Biochemist: Which surface of the target does this nanobody cover? The target is a putative Se/S carrier protein-like domain-containing protein from Syntrophomonadaceae, possibly just one domain of it.

Target: MDKSLFRTNDYCLFTFGSTSHALKAEAHLKRIGANFITIPTLREISASCGLSIKMYCDNREAYYCSIKENNILVDGVYHVTKRGNKLELQKIEGK

Starting nanobody: EVQLVESGGGLVQAGGSLRLSCVASGITISGNLMAWYRQPPGNERDWVATIFRSWTSIADSVKGRFTVSRDNAKNTLYLQMNSLEPEDTATYYCWDLKDQIWGQGTLVTVSS

Predicted structure:
């Protein structure tokens, strides 16, 4: 487990439209040795699935492309920045 | 038909080095996620290393000793294994994400 990722306040998220796709993405990323953690979907995000994948943003394109190539649907991609009590969300167009 | 053929395994003394090769046919590895796994005797297959474009990742157990690379002109994936330990004894497999295909494996035996 990468404890730096657990603590970071500047990261990227994948959200999913179903638990099935979220679990497939988790299994896939684990299999390829990706550096990620699974977290509850932030309440500020409107998503059908309560599971999200947190990663360093530098890795988001590689992980996204590998997930897409494995026929797993990502619902949304977000850049998250936490500053004190404030949470900033920016939706990234990763169609 | 996609095929992956591993080579370069053998018997080596602890502290030694080996370079494994995986020659691909039927795909172009430069655009694919490729990985190395290993299966120690009597154990499950464990992830070792992944390469996709410029991104690489190495398992913690071998970080600093193993590196993954590729030669796109030869359509070949490599695993450079340095400072080998008896615990590295395993059959090493190359894996292709796109087709989810494994090679036949190459046996590495590290003697003490």
């Amino acid at each position: 487990m990468d404890k730096s990722l657990f603590r970071t306040n500047d990261y990227c998220l994948f959200t999913f439209g179903s638990t099935s796709h979220a679990l497939k993405a988790e299994a896939h990323l684990k299999r390829i040795g990706a550096n990620f953690i699974t977290i509850p979907t932030l309440r500020e995000i409107s998503a059908s699935c309560g599971l999200s994948i947190k990663m360093y943003c530098d890795n988001r394109e590689a992980y996204y492309c590998s997930i897409k190539e494995n026929n797993i649907l990502v619902d949304g991609v977000y850049h998250v920045t936490k500053r004190g009590n404030k949470l900033e969300l920016q939706k990234i167009e990763g169609k | 038909e996609v095929q992956l053929v591993e080579s370069g395994g053998g018997l080596v003394q602890a502290g030694g080095s080996l370079r494994l090769s995986c020659v691909a046919s039927g795909i172009t590895i430069s655009g694919n996620l490729m990985a190395w796994y290993r299966q120690p005797p009597g154990n499950e297959r464990d992830w070792v290393a992944t390469i996709f474009r410029s991104w690489t990742s190495i398992a913690d157990s071998v970080k600093g000793r193993f590196t993954v690379s590729r030669d796109n002109a030869k359509n070949t994936l490599y695993l450079q294994m340095n400072s080998l330990e008896p615990e590295d004894t395993a059959t090493y497999y190359c894996w292709d994400l796109k087709d989810q295909i494994w090679g036949q494996g190459t046996l590495v035996t590290v003697s003490s």

Structural biologist: It covers two helical stretches of the target, one carrying H28, R31 and I32 and leading into a loop at G33, the other running from about A62 to N70. The nanobody meets them with all three CDR loops and its framework residues Y37 and W47. Numbering is sequential along each chain. Every effect rests on how a model rates the interface, so structures and outcomes alike are computed, not measured.

Biochemist: The first candidate changes the nanobody's CDR2 with T56K/S57F/I58Y. What happens?

Structural biologist: Predicted binding is greatly improved, and this becomes the working design. S57 hydrogen-bonds to the backbone of target G33, whereas F57 rests against target A62 and Y63. Positions 56 and 58 make no steady contact before or after. Nearby, binder F52 trades target A62 for S66 and E69, binder R53 gains target C65, and binder W55 leaves target A34 and Y63. The new ring plausibly covers nonpolar surface, but its effect cannot be separated from the other two changes.

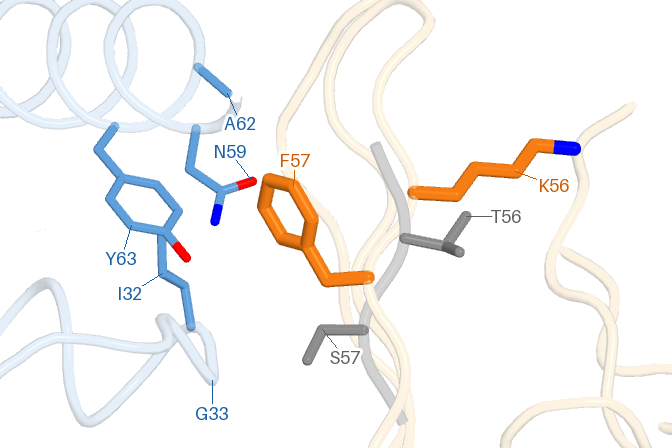
S57F and T56K near target G33, A62 and Y63, with old side chains gray, new ones orange and target residues blue. Here and below, any dashes link polar atoms that lie close in one sampled model; the text follows the consensus of the predictions, so the two can differ.

Biochemist: What about T50L/R53Q/L97F, spanning CDR2 and CDR3?

Structural biologist: That sharply reduces predicted binding. In the working design, T50 touches target I32 and hydrogen-bonds to its backbone, R53 forms a salt bridge with target E69, and L97 lies against target H28. The candidate has no reliable placement, so its new contacts are unknown. Losing a hydroxyl and a positive charge could matter, as could the added bulk.

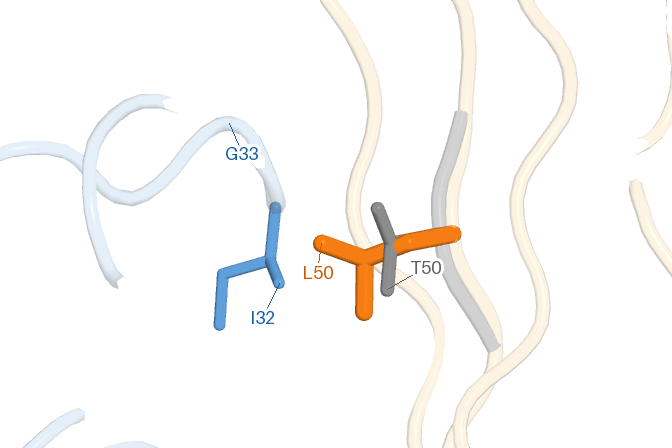
T50L laid onto the earlier pose, beside target I32 and G33.

Biochemist: And D99N/Q100N, both in CDR3?

Structural biologist: Predicted binding is improved, and both changes are carried forward. Q100 only grazes target R31 in the working design, while the shorter N100 hydrogen-bonds to it. Position 99 loses a negative charge but has no steady contact either way. The new bond may help, though neither change is tested alone.

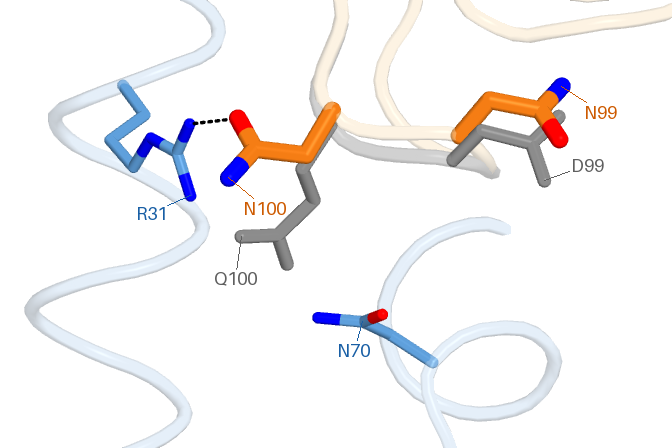
Q100N and D99N with target R31 and N70.

Biochemist: How does L33F/L97S/N100Q fare?

Structural biologist: There is a large reduction in predicted binding. Beforehand, L33 in CDR1 sits against target I32, L97 brushes target H28 and R31, and N100 bonds to that same arginine. Afterward the model cannot place the nanobody with confidence. A ring at 33 might crowd the interface, but either CDR3 change could contribute.

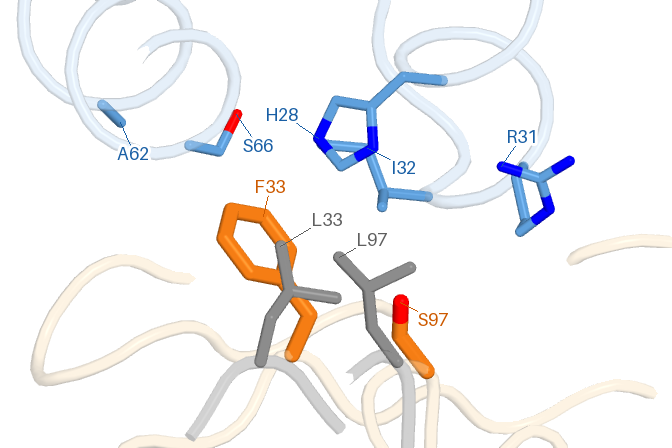
L33F and L97S among target H28, R31, I32 and S66.

Biochemist: What does F52R do by itself in CDR2?

Structural biologist: Predicted binding is strongly reduced. F52 lies across target C65, S66 and E69, and with arginine no dependable arrangement emerges. A positive charge might seem a good partner for target E69, but the position appears to need a flat, nonpolar face against the helix.

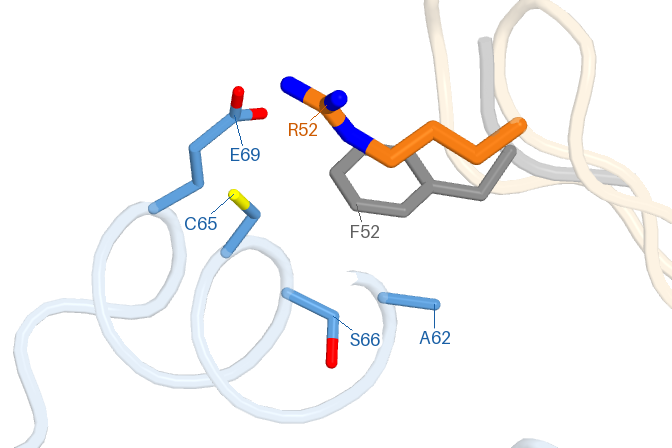
F52R overlaid on the earlier pose, with target C65, S66 and E69.

Biochemist: Back in CDR3, what comes of N100W?

Structural biologist: Predicted binding is essentially unchanged, so N100 stays. Its hydrogen bond to target R31 gives way to tryptophan packing against the same residue. Arginine can engage both polar groups and aromatic rings, so one contact may substitute for the other, or neither may count for much.

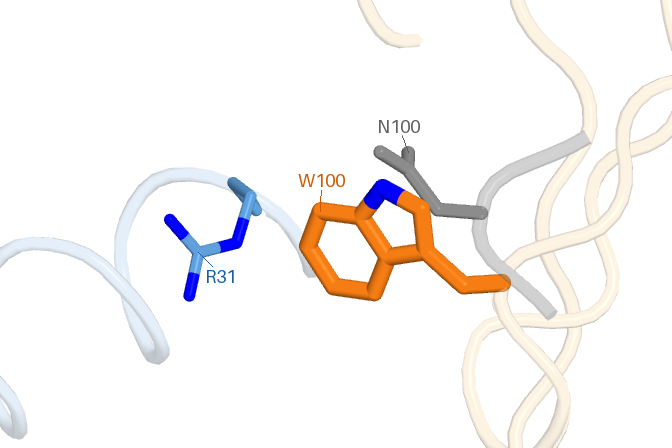
N100W beside target R31.

Biochemist: Suppose CDR2 takes T50W/F52Y/W55F?

Structural biologist: The combination greatly reduces predicted binding. It removes the T50 hydroxyl at target I32, adds a hydroxyl to the ring at 52, and shrinks W55, which covers target E61, A62 and C65. The resulting placement is too uncertain to interpret. Tryptophan may be too large for position 50, though any of the three could be responsible.

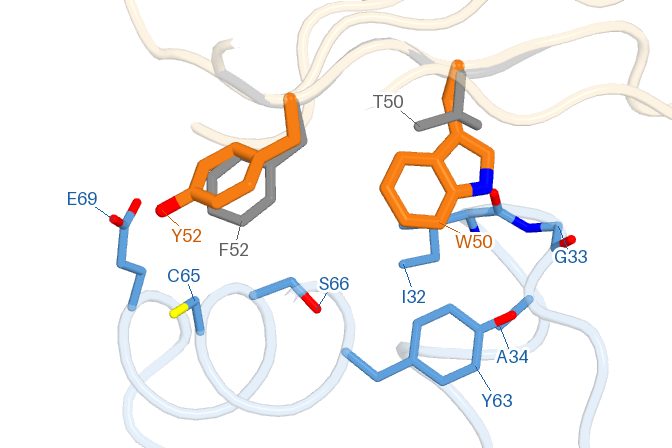
F52Y and T50W laid onto the earlier pose, near target I32, G33, C65 and E69.

Biochemist: And the pair L33F/W55R?

Structural biologist: Predicted binding is much reduced. L33 normally meets target I32 while W55 lies on the other helix, so both halves of the site are affected, and no trustworthy complex results. Both candidates containing L33F fare poorly, but neither isolates it.

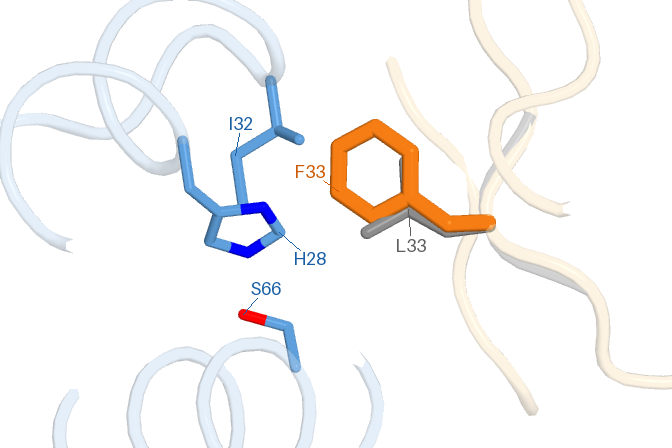
L33F superimposed on the earlier pose, with target H28, I32 and S66.

Biochemist: What is the effect of L97N alone?

Structural biologist: It improves predicted binding and joins the working design. The CDR3 leucine only skims target H28 and R31, whereas asparagine hydrogen-bonds to target N70. The likely gain comes from replacing an underused hydrophobic side chain with an amide that reaches a polar partner.

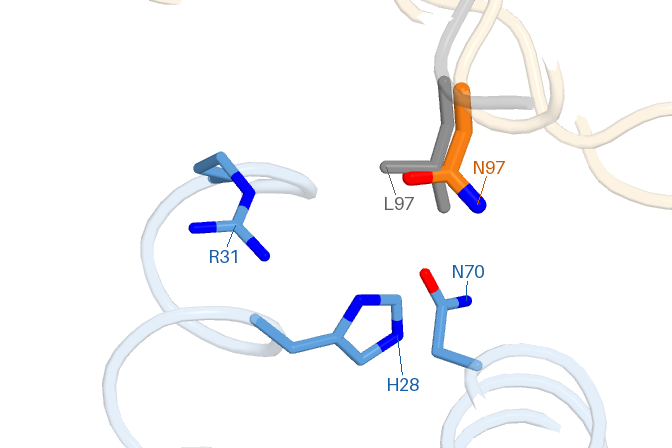
L97N with target H28, R31 and N70.

Biochemist: How about F52A?

Structural biologist: Predicted binding is heavily reduced. Alanine removes the ring that spans target C65, S66 and E69, and the nanobody's position becomes uncertain. Since both a small side chain and a long charged one fall short here, the ring's broad packing is probably what counts.

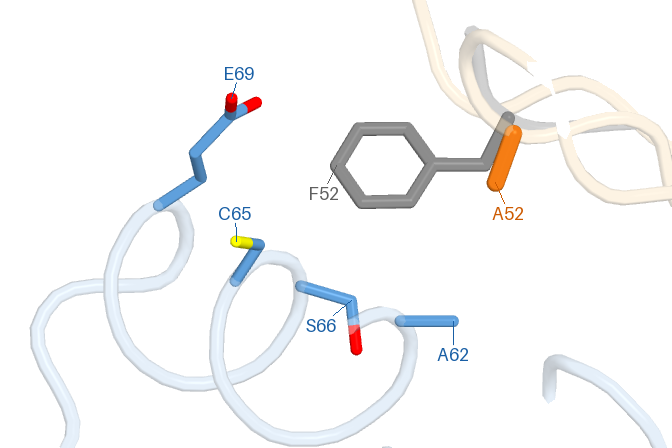
F52A laid onto the earlier pose, beside target C65, S66 and E69.

Biochemist: What follows from L33S/N97Y?

Structural biologist: A steep reduction in predicted binding. Serine offers little to replace leucine's nonpolar contact with target I32, and tyrosine removes the amide that bonds to target N70. Either loss could explain it, and there is no reliable geometry to tell them apart.

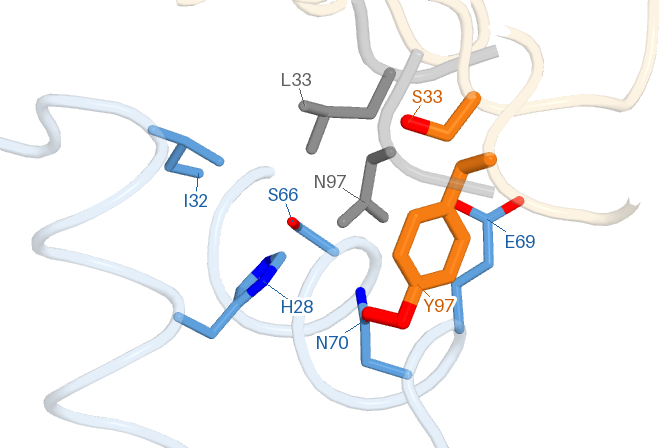
N97Y and L33S near target H28, I32 and N70.

Biochemist: And W55N on its own?

Structural biologist: Predicted binding is greatly reduced. Tryptophan covers target E61, A62 and C65, but asparagine reaches only A62. Binder F52 picks up target A62 while binder F57 loses it, and framework W47 loses a hydrogen bond to the backbone of target I32. The large ring seems both to cover the helix and to help seat its neighbors.

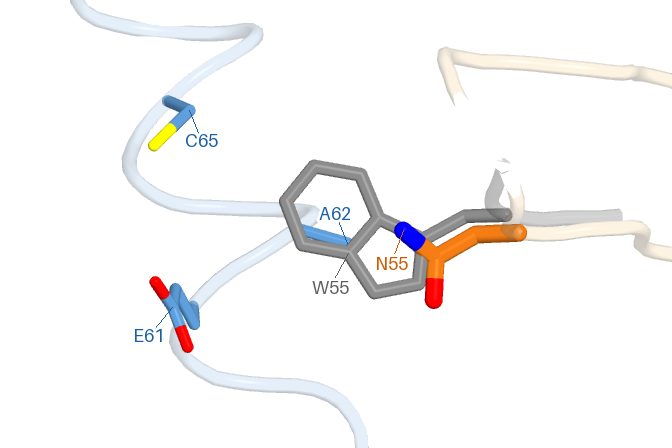
W55N with target E61, A62 and C65.

Biochemist: Where does T50L/F57K lead?

Structural biologist: To sharply reduced predicted binding. Leucine has no hydroxyl to offer the backbone of target I32, and lysine puts a charge where F57 meets target A62 and Y63. The model finds no convincing placement, so these are possible causes whose shares remain unknown.

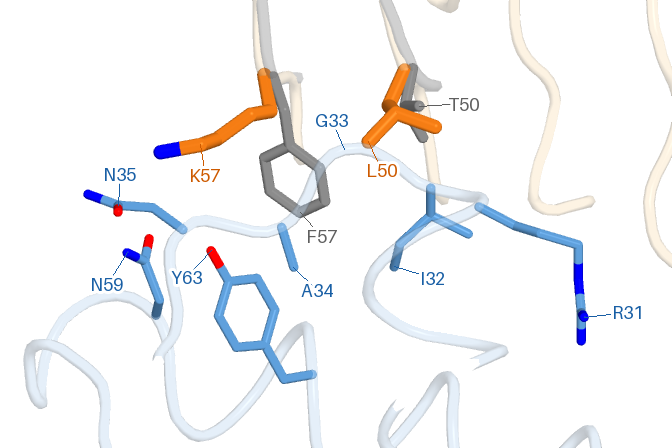
F57K and T50L overlaid on the earlier pose, near target I32, G33 and Y63.

Biochemist: What about F52Q/W55L/W95Q, across CDR2 and CDR3?

Structural biologist: Predicted binding is strongly reduced, and the nanobody sits differently. In the working design, F52 and W55 flank target C65, and W95 leans on target R31. In the candidate, Q52 touches target I32 and bonds to its backbone, L55 just grazes that residue, and Q95 bonds to target N59. The new hydrogen bonds apparently do not compensate for three lost rings.

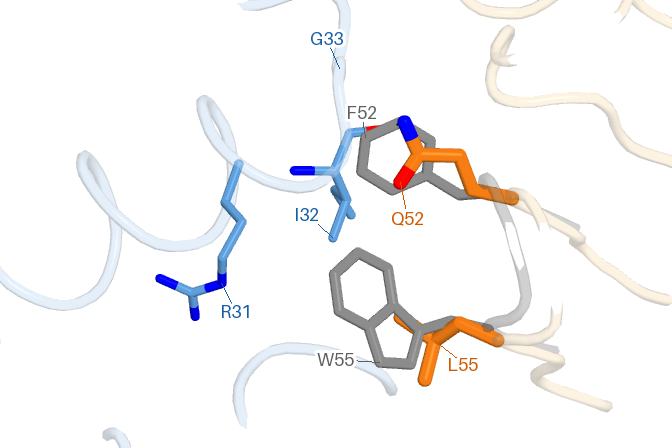
F52Q and W55L near target R31, I32 and G33, with the old binder laid onto the new pose.

Biochemist: How does L33M/F57W compare?

Structural biologist: It leaves predicted binding about unchanged, so the working design stands. M33 keeps the contact with target I32 and adds target H28 and S66. W57 keeps target Y63, gives up A62, and both packs against and bonds to the backbone of target I32 and G33. The pair is tolerated, perhaps because both remain largely hydrophobic. The contacts do not explain why there is no gain.

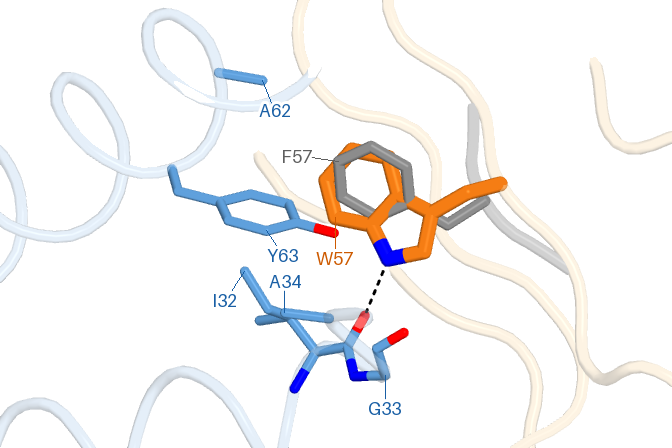
F57W among target I32, G33, A62 and Y63.

Biochemist: What does R53K/N97S do?

Structural biologist: Predicted binding is reduced by a wide margin. K53 preserves the salt bridge to target E69 but lacks arginine's contact with target C65. S97 scarcely reaches target N70, where asparagine makes a hydrogen bond. Keeping charge and polarity is not enough in this pair, which suggests that shape or reach matters at one or both positions.

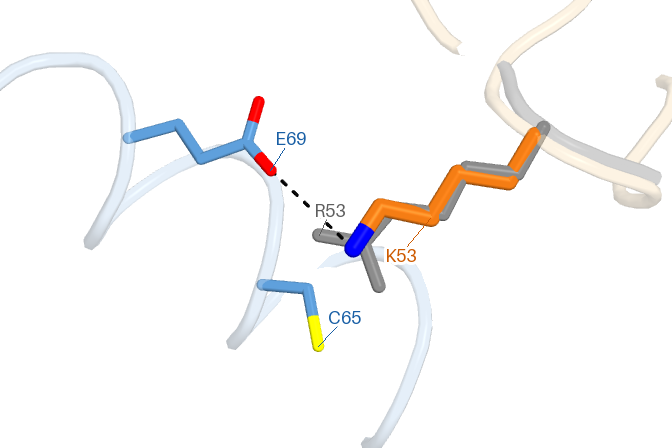
R53K beside target C65 and E69.

Biochemist: And L33G in CDR1?

Structural biologist: That greatly reduces predicted binding. Glycine leaves no side chain to meet target I32, and the complex cannot be modelled with confidence. The lost hydrophobic contact is a likely cause, though glycine may also loosen the loop.

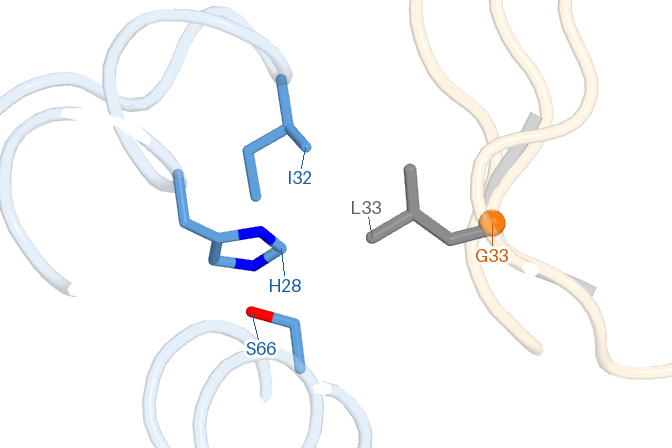
L33G laid onto the earlier pose, with target H28, I32 and S66.

Biochemist: Which design comes out best overall?

Structural biologist: The one carrying T56K/S57F/I58Y/L97N/D99N/Q100N. Its predicted binding is greatly improved over the start, and its interface is modelled with confidence.

Its sequence: EVQLVESGGGLVQAGGSLRLSCVASGITISGNLMAWYRQPPGNERDWVATIFRSWKFYADSVKGRFTVSRDNAKNTLYLQMNSLEPEDTATYYCWDNKNNIWGQGTLVTVSS

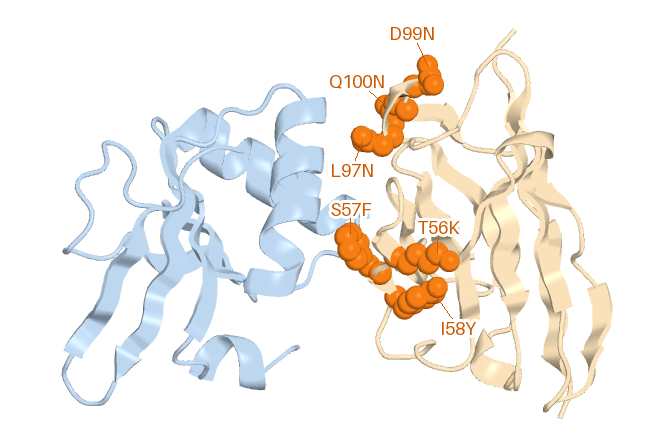
The whole final complex, with the target pale blue, the binder pale orange and side chains that differ from the start as orange spheres.

Biochemist: So what does this target want from a binder?

Structural biologist: The predictions favor aromatic CDR2 side chains along the target helix from E61 to E69. Single changes make the clearest case for binder F52 and W55. Binder F57 extends that cover, with tryptophan tolerated there alongside M33.

Around target I32, they favor a hydrophobic side chain such as leucine at binder position 33. Binder Y37, W47 and T50 bond to the target backbone at R31 and I32, and binder W95 rests on target R31, though none of these four is tested alone. On the polar side, binder N97 is favored as a partner for target N70. Binder R53 pairs with target E69, but is only ever changed in combination. Binder position 100 accepts asparagine or tryptophan, and is not among the final design's steady contacts.

The predictions argue against shrinking the rings at binder positions 52 and 55, putting arginine at 52, or stripping the side chain from 33. Less directly, they also disfavor bulky replacements for binder T50.